Researcher: The target is an acyl-CoA thioesterase: MTAEAPTAPALSHGRLVPVTVHFDDLDALGLLHNARYPVMVERAWTELWAGHGVRFEGDWEAAGDACNAVRELTIGYEAPVTRPGAYAVHLWLDRLGTTGLTYGFRFCSADGATTYARGTRVLVRLDARTLRPAPWSEAFRTAGRALLRPAD

The starting nanobody is: QVQLQESGGGLVQAGGSLRLSCTASGRTFSIYTMGWFRQAPGKEREFVATVSRNGSKTDYADSVKGRFTISRDNAKNTVYLQMNSLKPEDTAVYYCAAFQLLGGSFTIDELYWGQGTQVTVSS

Backbone model:
């Protein structure tokens, strides 16, 4: 056969962040446990932002844009993950406000073609000193605008 | 869920010392980063100190560095704040906080507060 293998769909928005499912991430039924998805999504989110200079380590008072609270997590499971290996988290922003944001995520195959789970997370930026809502920095907002999903 | 109860507050003269304790019940204490915040009359609550889950990393507000020490004993489900060289401006209600953090980040998934304990430093 001379036909080329199908290519992965190009992303219309956001970024794919590689993640790995290890054998011990699977439960006794051979499935990736539903409780692991939010953790893997958070790890992918923090890796994405580390590439934009957001520090997730360091002094508490200096946490800056990394200091935030989760207001909402919504996750829908569409197909089981039954094998260890390379996967990805597709991340984008649905909304970027002054003190809050909503990001979307899709846990998918490494090439982005197959969706296993999807959802959203709502974050509120906090001042680490007071734990009250505070504005995202201008640098964060600039990087975040590049991740916004185009308006419908 | 976790419930937090502070103790050890009281009246002390300037230059003196107090040790605050905060005991947790409910869920496993060792999964929480612990902190102390304080609120003086007429002011916003402000950060004092934090300690990581295993006790290896601490952080302090500049106003208390060198005078206060946060520590934890996971076997006793307790976090401590040793306060030395106390000043009248340290007068406040001190609150214990427990943070469930996501993925080792500063992203707070759950936050619990104690009821507070009064510290009064007289001149």

Where do they meet?

Modeller: The site includes the target's F56–E61 loop, N68–V70 strand, helical E42 and R129–R132 loop. Binder F47, T50 and F99 gather around target W60, while binder F37, F99 and W113 meet target L131. In CDR3, I108 pairs backbones with the target strand.

Numbering is sequential along each chain, rather than by an antibody scheme. Every structure and binding outcome here is computed, not measured.

Researcher: Is S105T, in CDR3, deleterious to binding?

Modeller: No, it is predicted to be advantageous, and this mutant becomes the running best. Threonine keeps the contact with target F56 but loses serine's hydrogen bond to target E42. Binder F106 gains target D59 and C67, while binder L111 loosens from target L131. The branched side chain may help by reseating the loop.

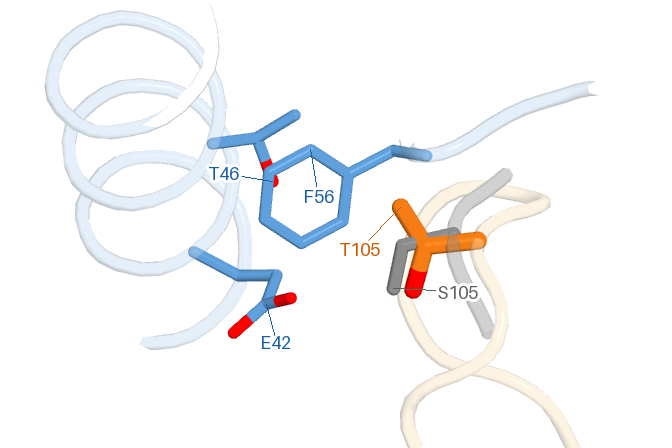
S105T beside target E42, T46 and F56, with the old side chain gray, the new one orange and target residues blue. The close-ups each come from a single predicted structure, whose polar contacts are dashed; the description keeps to bonds found in a majority of the models.

Researcher: If the running best acquires T50Y in CDR2, which direction would binding move?

Modeller: Sharply downward, most likely. Threonine rests against target W60, whereas tyrosine finds no lasting partner, and binder F99 loses target L131. The ring is probably too large for this space.

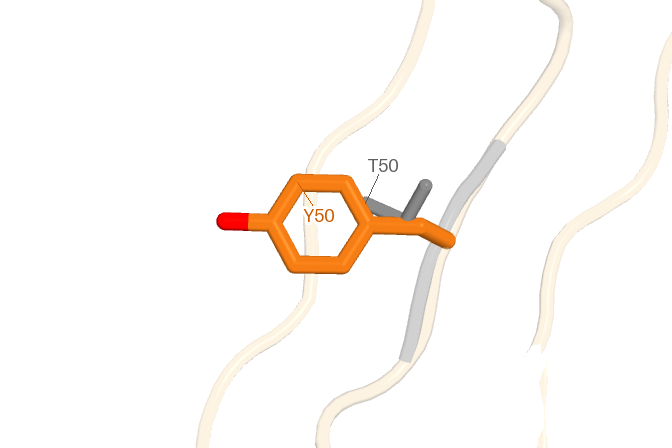
T50Y, with the old binder laid onto the new pose and no target residue close enough to draw.

Researcher: I'm thinking about L102Y with I108F, both in CDR3. Worth it?

Modeller: Probably not; binding is predicted to fall steeply. Binder L102 contacts target E42, and I108 lies against target A69 while pairing with the strand. The mutant cannot be placed reliably, so the contacts cannot tell us which ring is responsible.

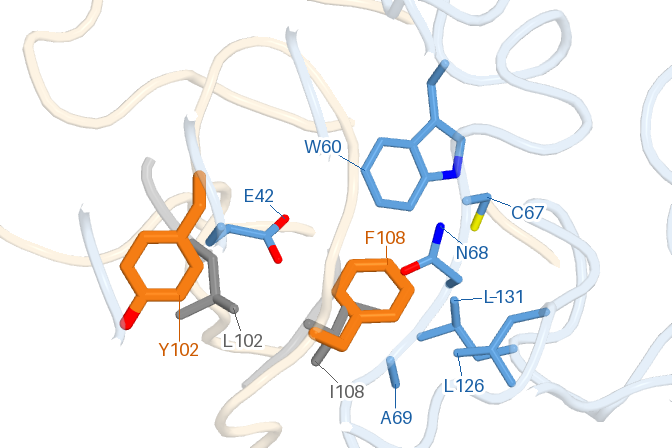
L102Y and I108F, with target residues including E42, W60, N68 and A69.

Researcher: Is Q100R with D109L, also in CDR3, deleterious?

Modeller: No, it is predicted to be neutral, so the running best stays. Neither residue at position 100 holds onto the target. Leucine at 109 firms up a glancing contact with target V70, while binder F106 loses target D59, with no evident net benefit.

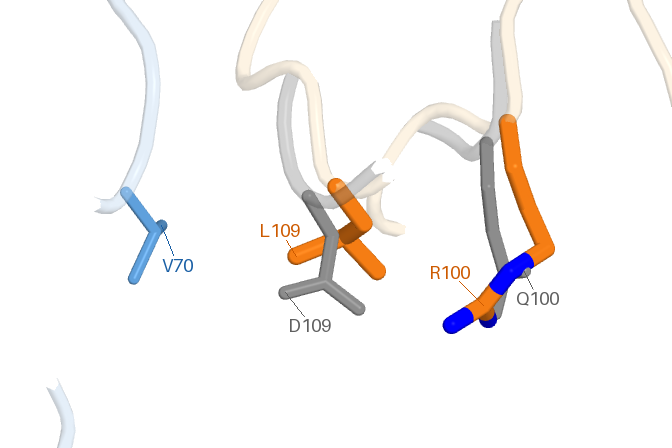
Q100R and D109L, with target V70.

Researcher: Suppose CDR2 acquires D59P. Which way would binding move?

Modeller: Far downward, by prediction. Binder D59 hydrogen-bonds to the backbone of target W60. Proline still touches W60 but cannot make that bond, and CDR3 loses contacts along the same target loop, though binder T105 gains target T46. The missing bond or proline's rigidity could be responsible.

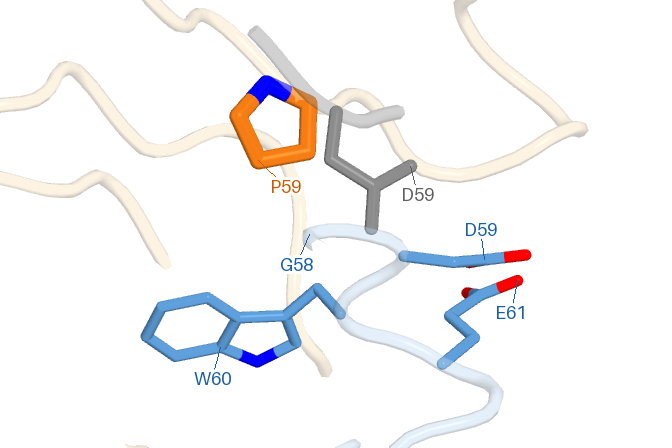
D59P beside target G58, D59, W60 and E61.

Researcher: Is K57S, in CDR2, worth making?

Modeller: Probably not; a large loss is predicted. Lysine only grazes target G58 and D59 here, and the serine mutant has no dependable placement. Those light contacts explain little, though positive charge may suit this acidic loop.

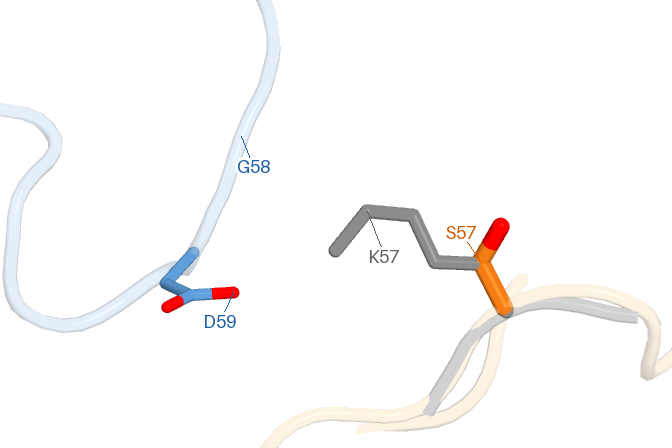
K57S laid onto the earlier pose, with target G58 and D59.

Researcher: Is T50D deleterious?

Modeller: Yes, severely so in the prediction, and the binding arrangement becomes uncertain. Threonine's contact with target W60 suggests a sheltered spot, where stripping water from a carboxylate would be costly.

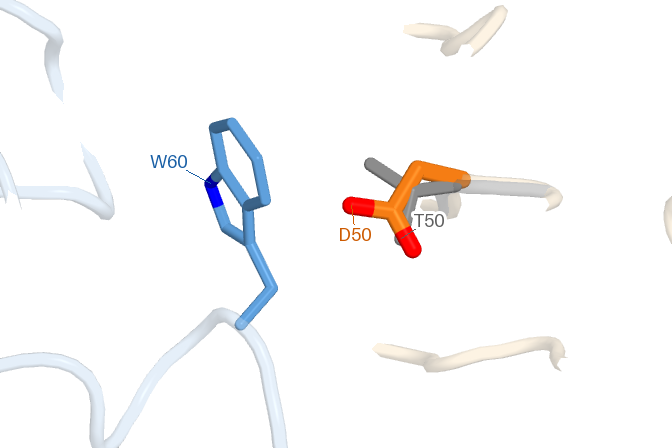
T50D laid onto the earlier pose, with target W60.

Researcher: With D59S in the binder, where would binding go?

Modeller: Probably nowhere; the prediction stays flat, and the edit is not kept. Serine retains both the contact and the backbone hydrogen bond with target W60. Removing the like charge near target D59 brings no net gain. Set beside proline, this suggests that hydrogen bonding or backbone freedom matters more than charge.

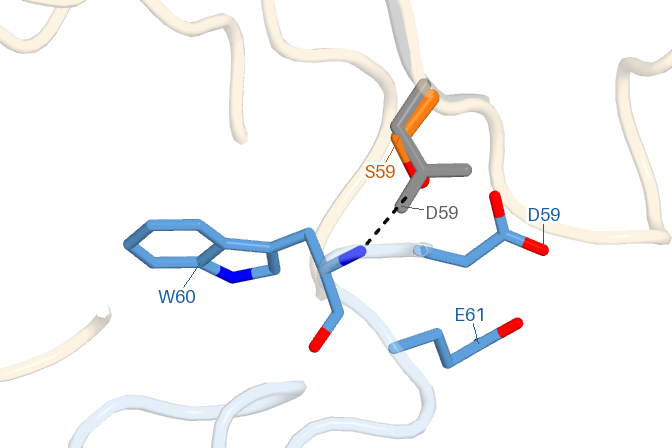
D59S beside target D59, W60 and E61.

Researcher: What about G104R in CDR3? Worth it?

Modeller: Probably not; predicted binding drops heavily. Glycine just brushes target F56, and the arginine mutant yields no trustworthy contacts to compare. The loop may need glycine's small size or flexibility.

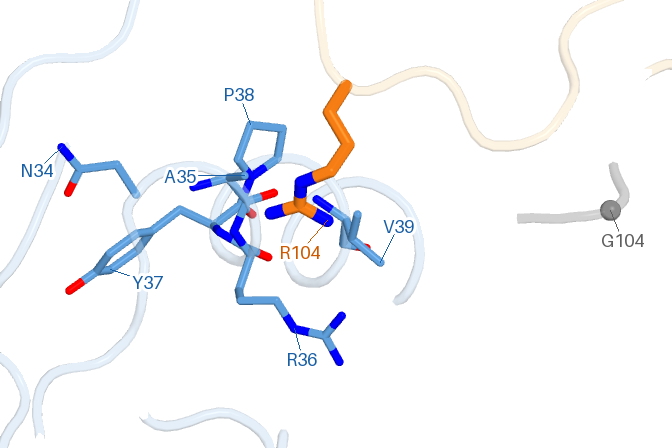
G104R laid onto the earlier pose, with target N34 through V39.

Researcher: Is F106K, in CDR3, deleterious?

Modeller: Yes, a large loss is expected. Phenylalanine lies across target F56–W60, A63, A66 and C67. Lysine keeps W60, A63 and the backbone bond to target N68, and adds hydrogen bonds to the backbones of target F56 and G58. These apparently cannot repay the reduced packing or the cost of burying charge.

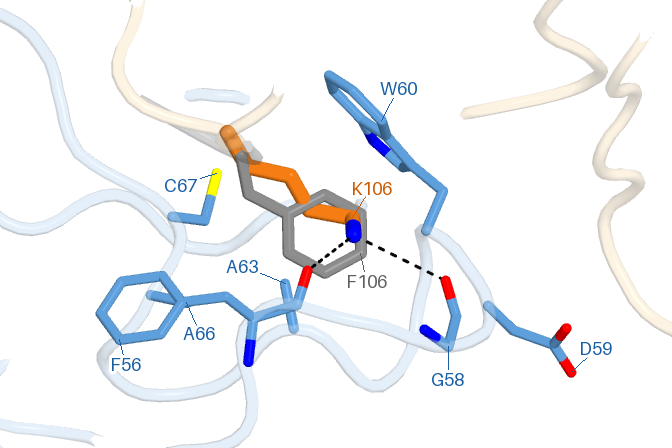
F106K among target residues including F56, G58, W60 and A63.

Researcher: If the running best acquires T105G and F106G together, which way would binding move?

Modeller: Upward, the prediction says, making this the new running best. Both glycines only skim the target around F56, and binder L102 eases off target E42. Binder D109, however, gains a salt bridge to target R121, despite nearing the like-charged E42. A more flexible loop may permit that pairing, but neither edit can be credited alone.

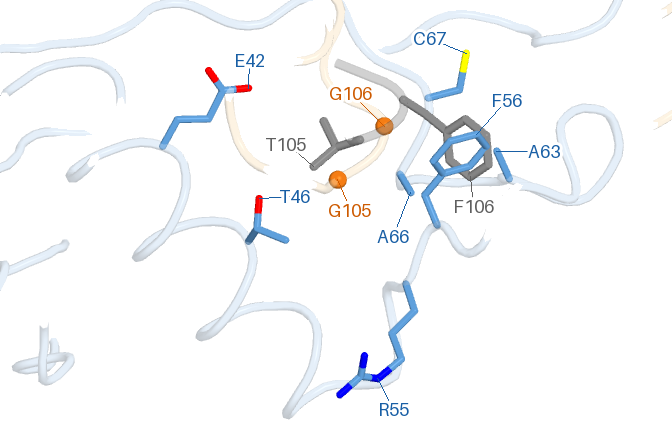
T105G and F106G, with target residues including T46, F56, A66 and C67.

Researcher: I'm considering F99E with L111I, both in CDR3. Worth it?

Modeller: Probably not; binding is predicted to fall a long way, with no reliable arrangement. Binder F99 bridges target W60 and L131, whereas L111 merely grazes L131. Putting charge between those hydrophobic residues is the likelier culprit, though the edits are not separated.

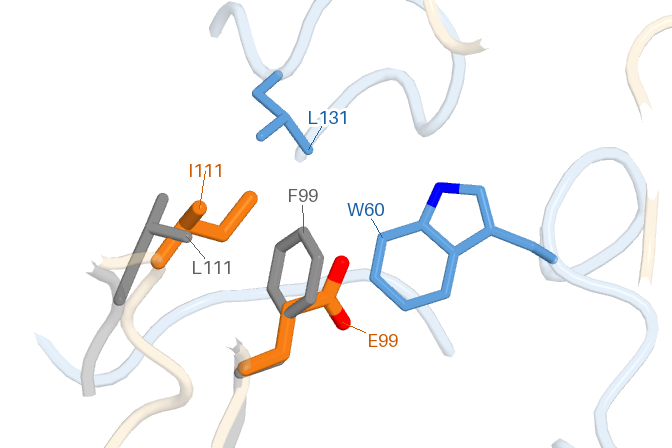
F99E and L111I laid onto the earlier pose, with target W60 and L131.

Researcher: Is L102Y deleterious by itself?

Modeller: Yes, strongly, as modelled. Leucine lightly touches target V39, E42 and R43, while tyrosine settles against V39. That modest shift does not explain so large a loss.

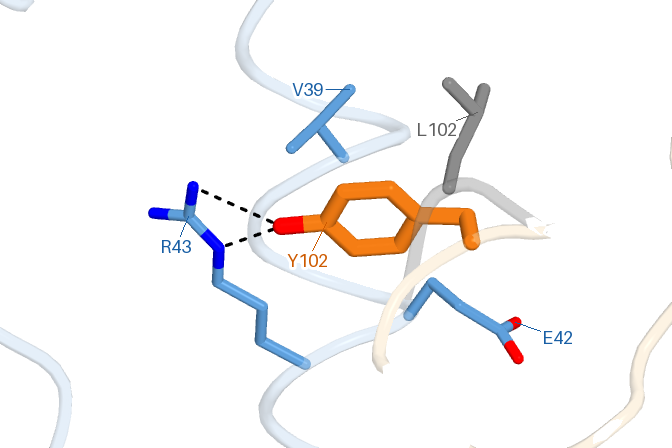
L102Y beside target V39, E42 and R43.

Researcher: Where would binding move with K57N?

Modeller: Steeply downward, in the prediction. In the running best, lysine lies against target G58 and forms a salt bridge with target D59. The shorter, neutral asparagine holds neither, and binder D109 loses its bridge to target R121. New contacts with target T130 and E42 do not compensate. Together with serine, this points to a need for lysine's reach and charge.

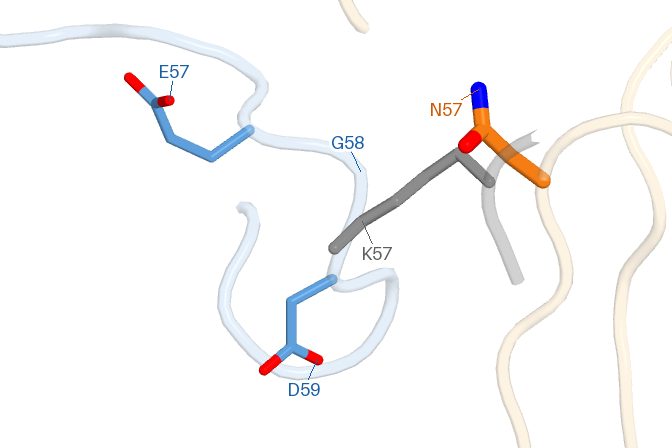
K57N beside target E57, G58 and D59.

Researcher: Would T50S be worthwhile?

Modeller: Probably not; a large fall is predicted. Serine still touches target W60 and even adds a hydrogen bond to it, and binder L111 gains target L131. However, binder F47 and D59 lose their contacts with target E61. Threonine's methyl group may help seat this loop.

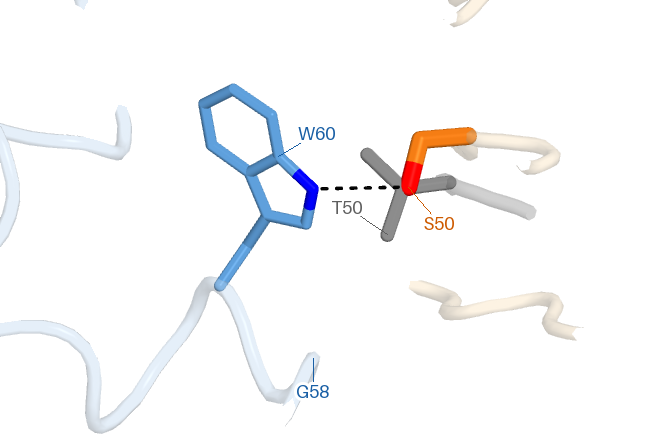
T50S beside target G58 and W60.

Researcher: Is G103H, in CDR3, deleterious?

Modeller: Yes, predicted binding is much weaker. Glycine's backbone hydrogen bond to target T46 gives way to histidine leaning on target R43. Binder L102 gains target E42 as binder T107 loses it, and the salt bridge to target R121 disappears. The added bulk probably displaces the loop.

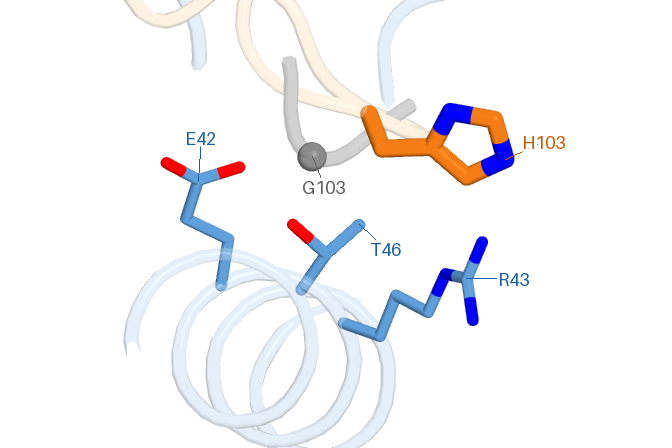
G103H beside target E42, R43 and T46.

Researcher: And if the running best acquires G104E?

Modeller: Binding is expected to move far downward. Glycine skims target T46 and F56. Glutamate forms a salt bridge with target R55, and contacts appear elsewhere with target T130, E42 and A69, but the R121 bridge is lost. Since both charges fare badly at 104, loop shape may matter more than charge.

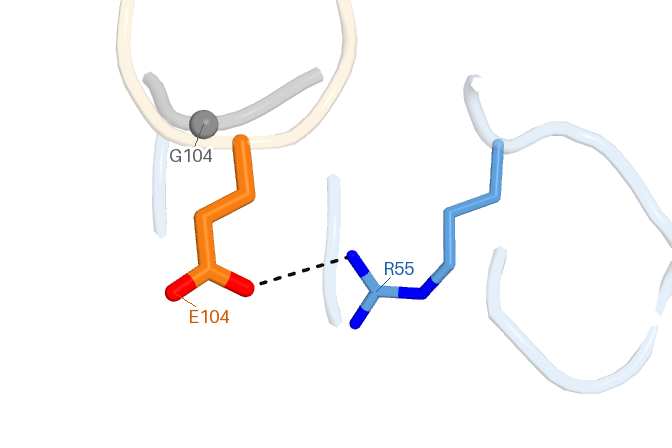
G104E with target R55.

Researcher: Which design is best overall?

Modeller: The mutant carrying S105G and F106G relative to the start, which it far surpasses in predicted binding. Its interface is modelled with confidence, and its sequence is: QVQLQESGGGLVQAGGSLRLSCTASGRTFSIYTMGWFRQAPGKEREFVATVSRNGSKTDYADSVKGRFTISRDNAKNTVYLQMNSLKPEDTAVYYCAAFQLLGGGGTIDELYWGQGTQVTVSS

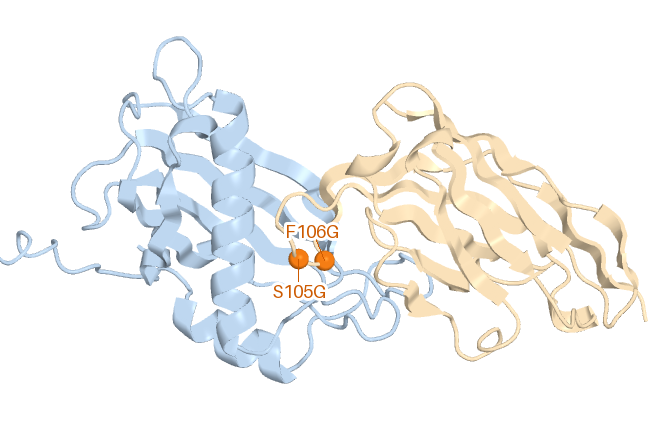
The final complex, with the target pale blue, the binder pale orange and the changed positions, S105G and F106G, as orange spheres.

Researcher: What does this target want from a binder?

Modeller: The predictions favor aromatic cover for target W60 and L131, from binder F37, F47, F99 and W113, and backbone pairing between binder I108 and target N68 and V70. Those roles rest mainly on contacts, as no mutant isolates them.

In CDR2, they favor threonine at 50, lysine at 57 facing the acidic loop, and a small hydrogen-bonding residue, aspartate or serine, at 59. In CDR3, they favor leucine at 102 and glycines from 103 through 106, which may let D109 reach target R121.

They disfavor tyrosine at 50 or 102, proline at 59, short neutral residues at 57, charged replacements near target W60, and bulk at 103 or 104. A new hydrogen bond or salt bridge seems to be worth little here if it unsettles the contacts around it.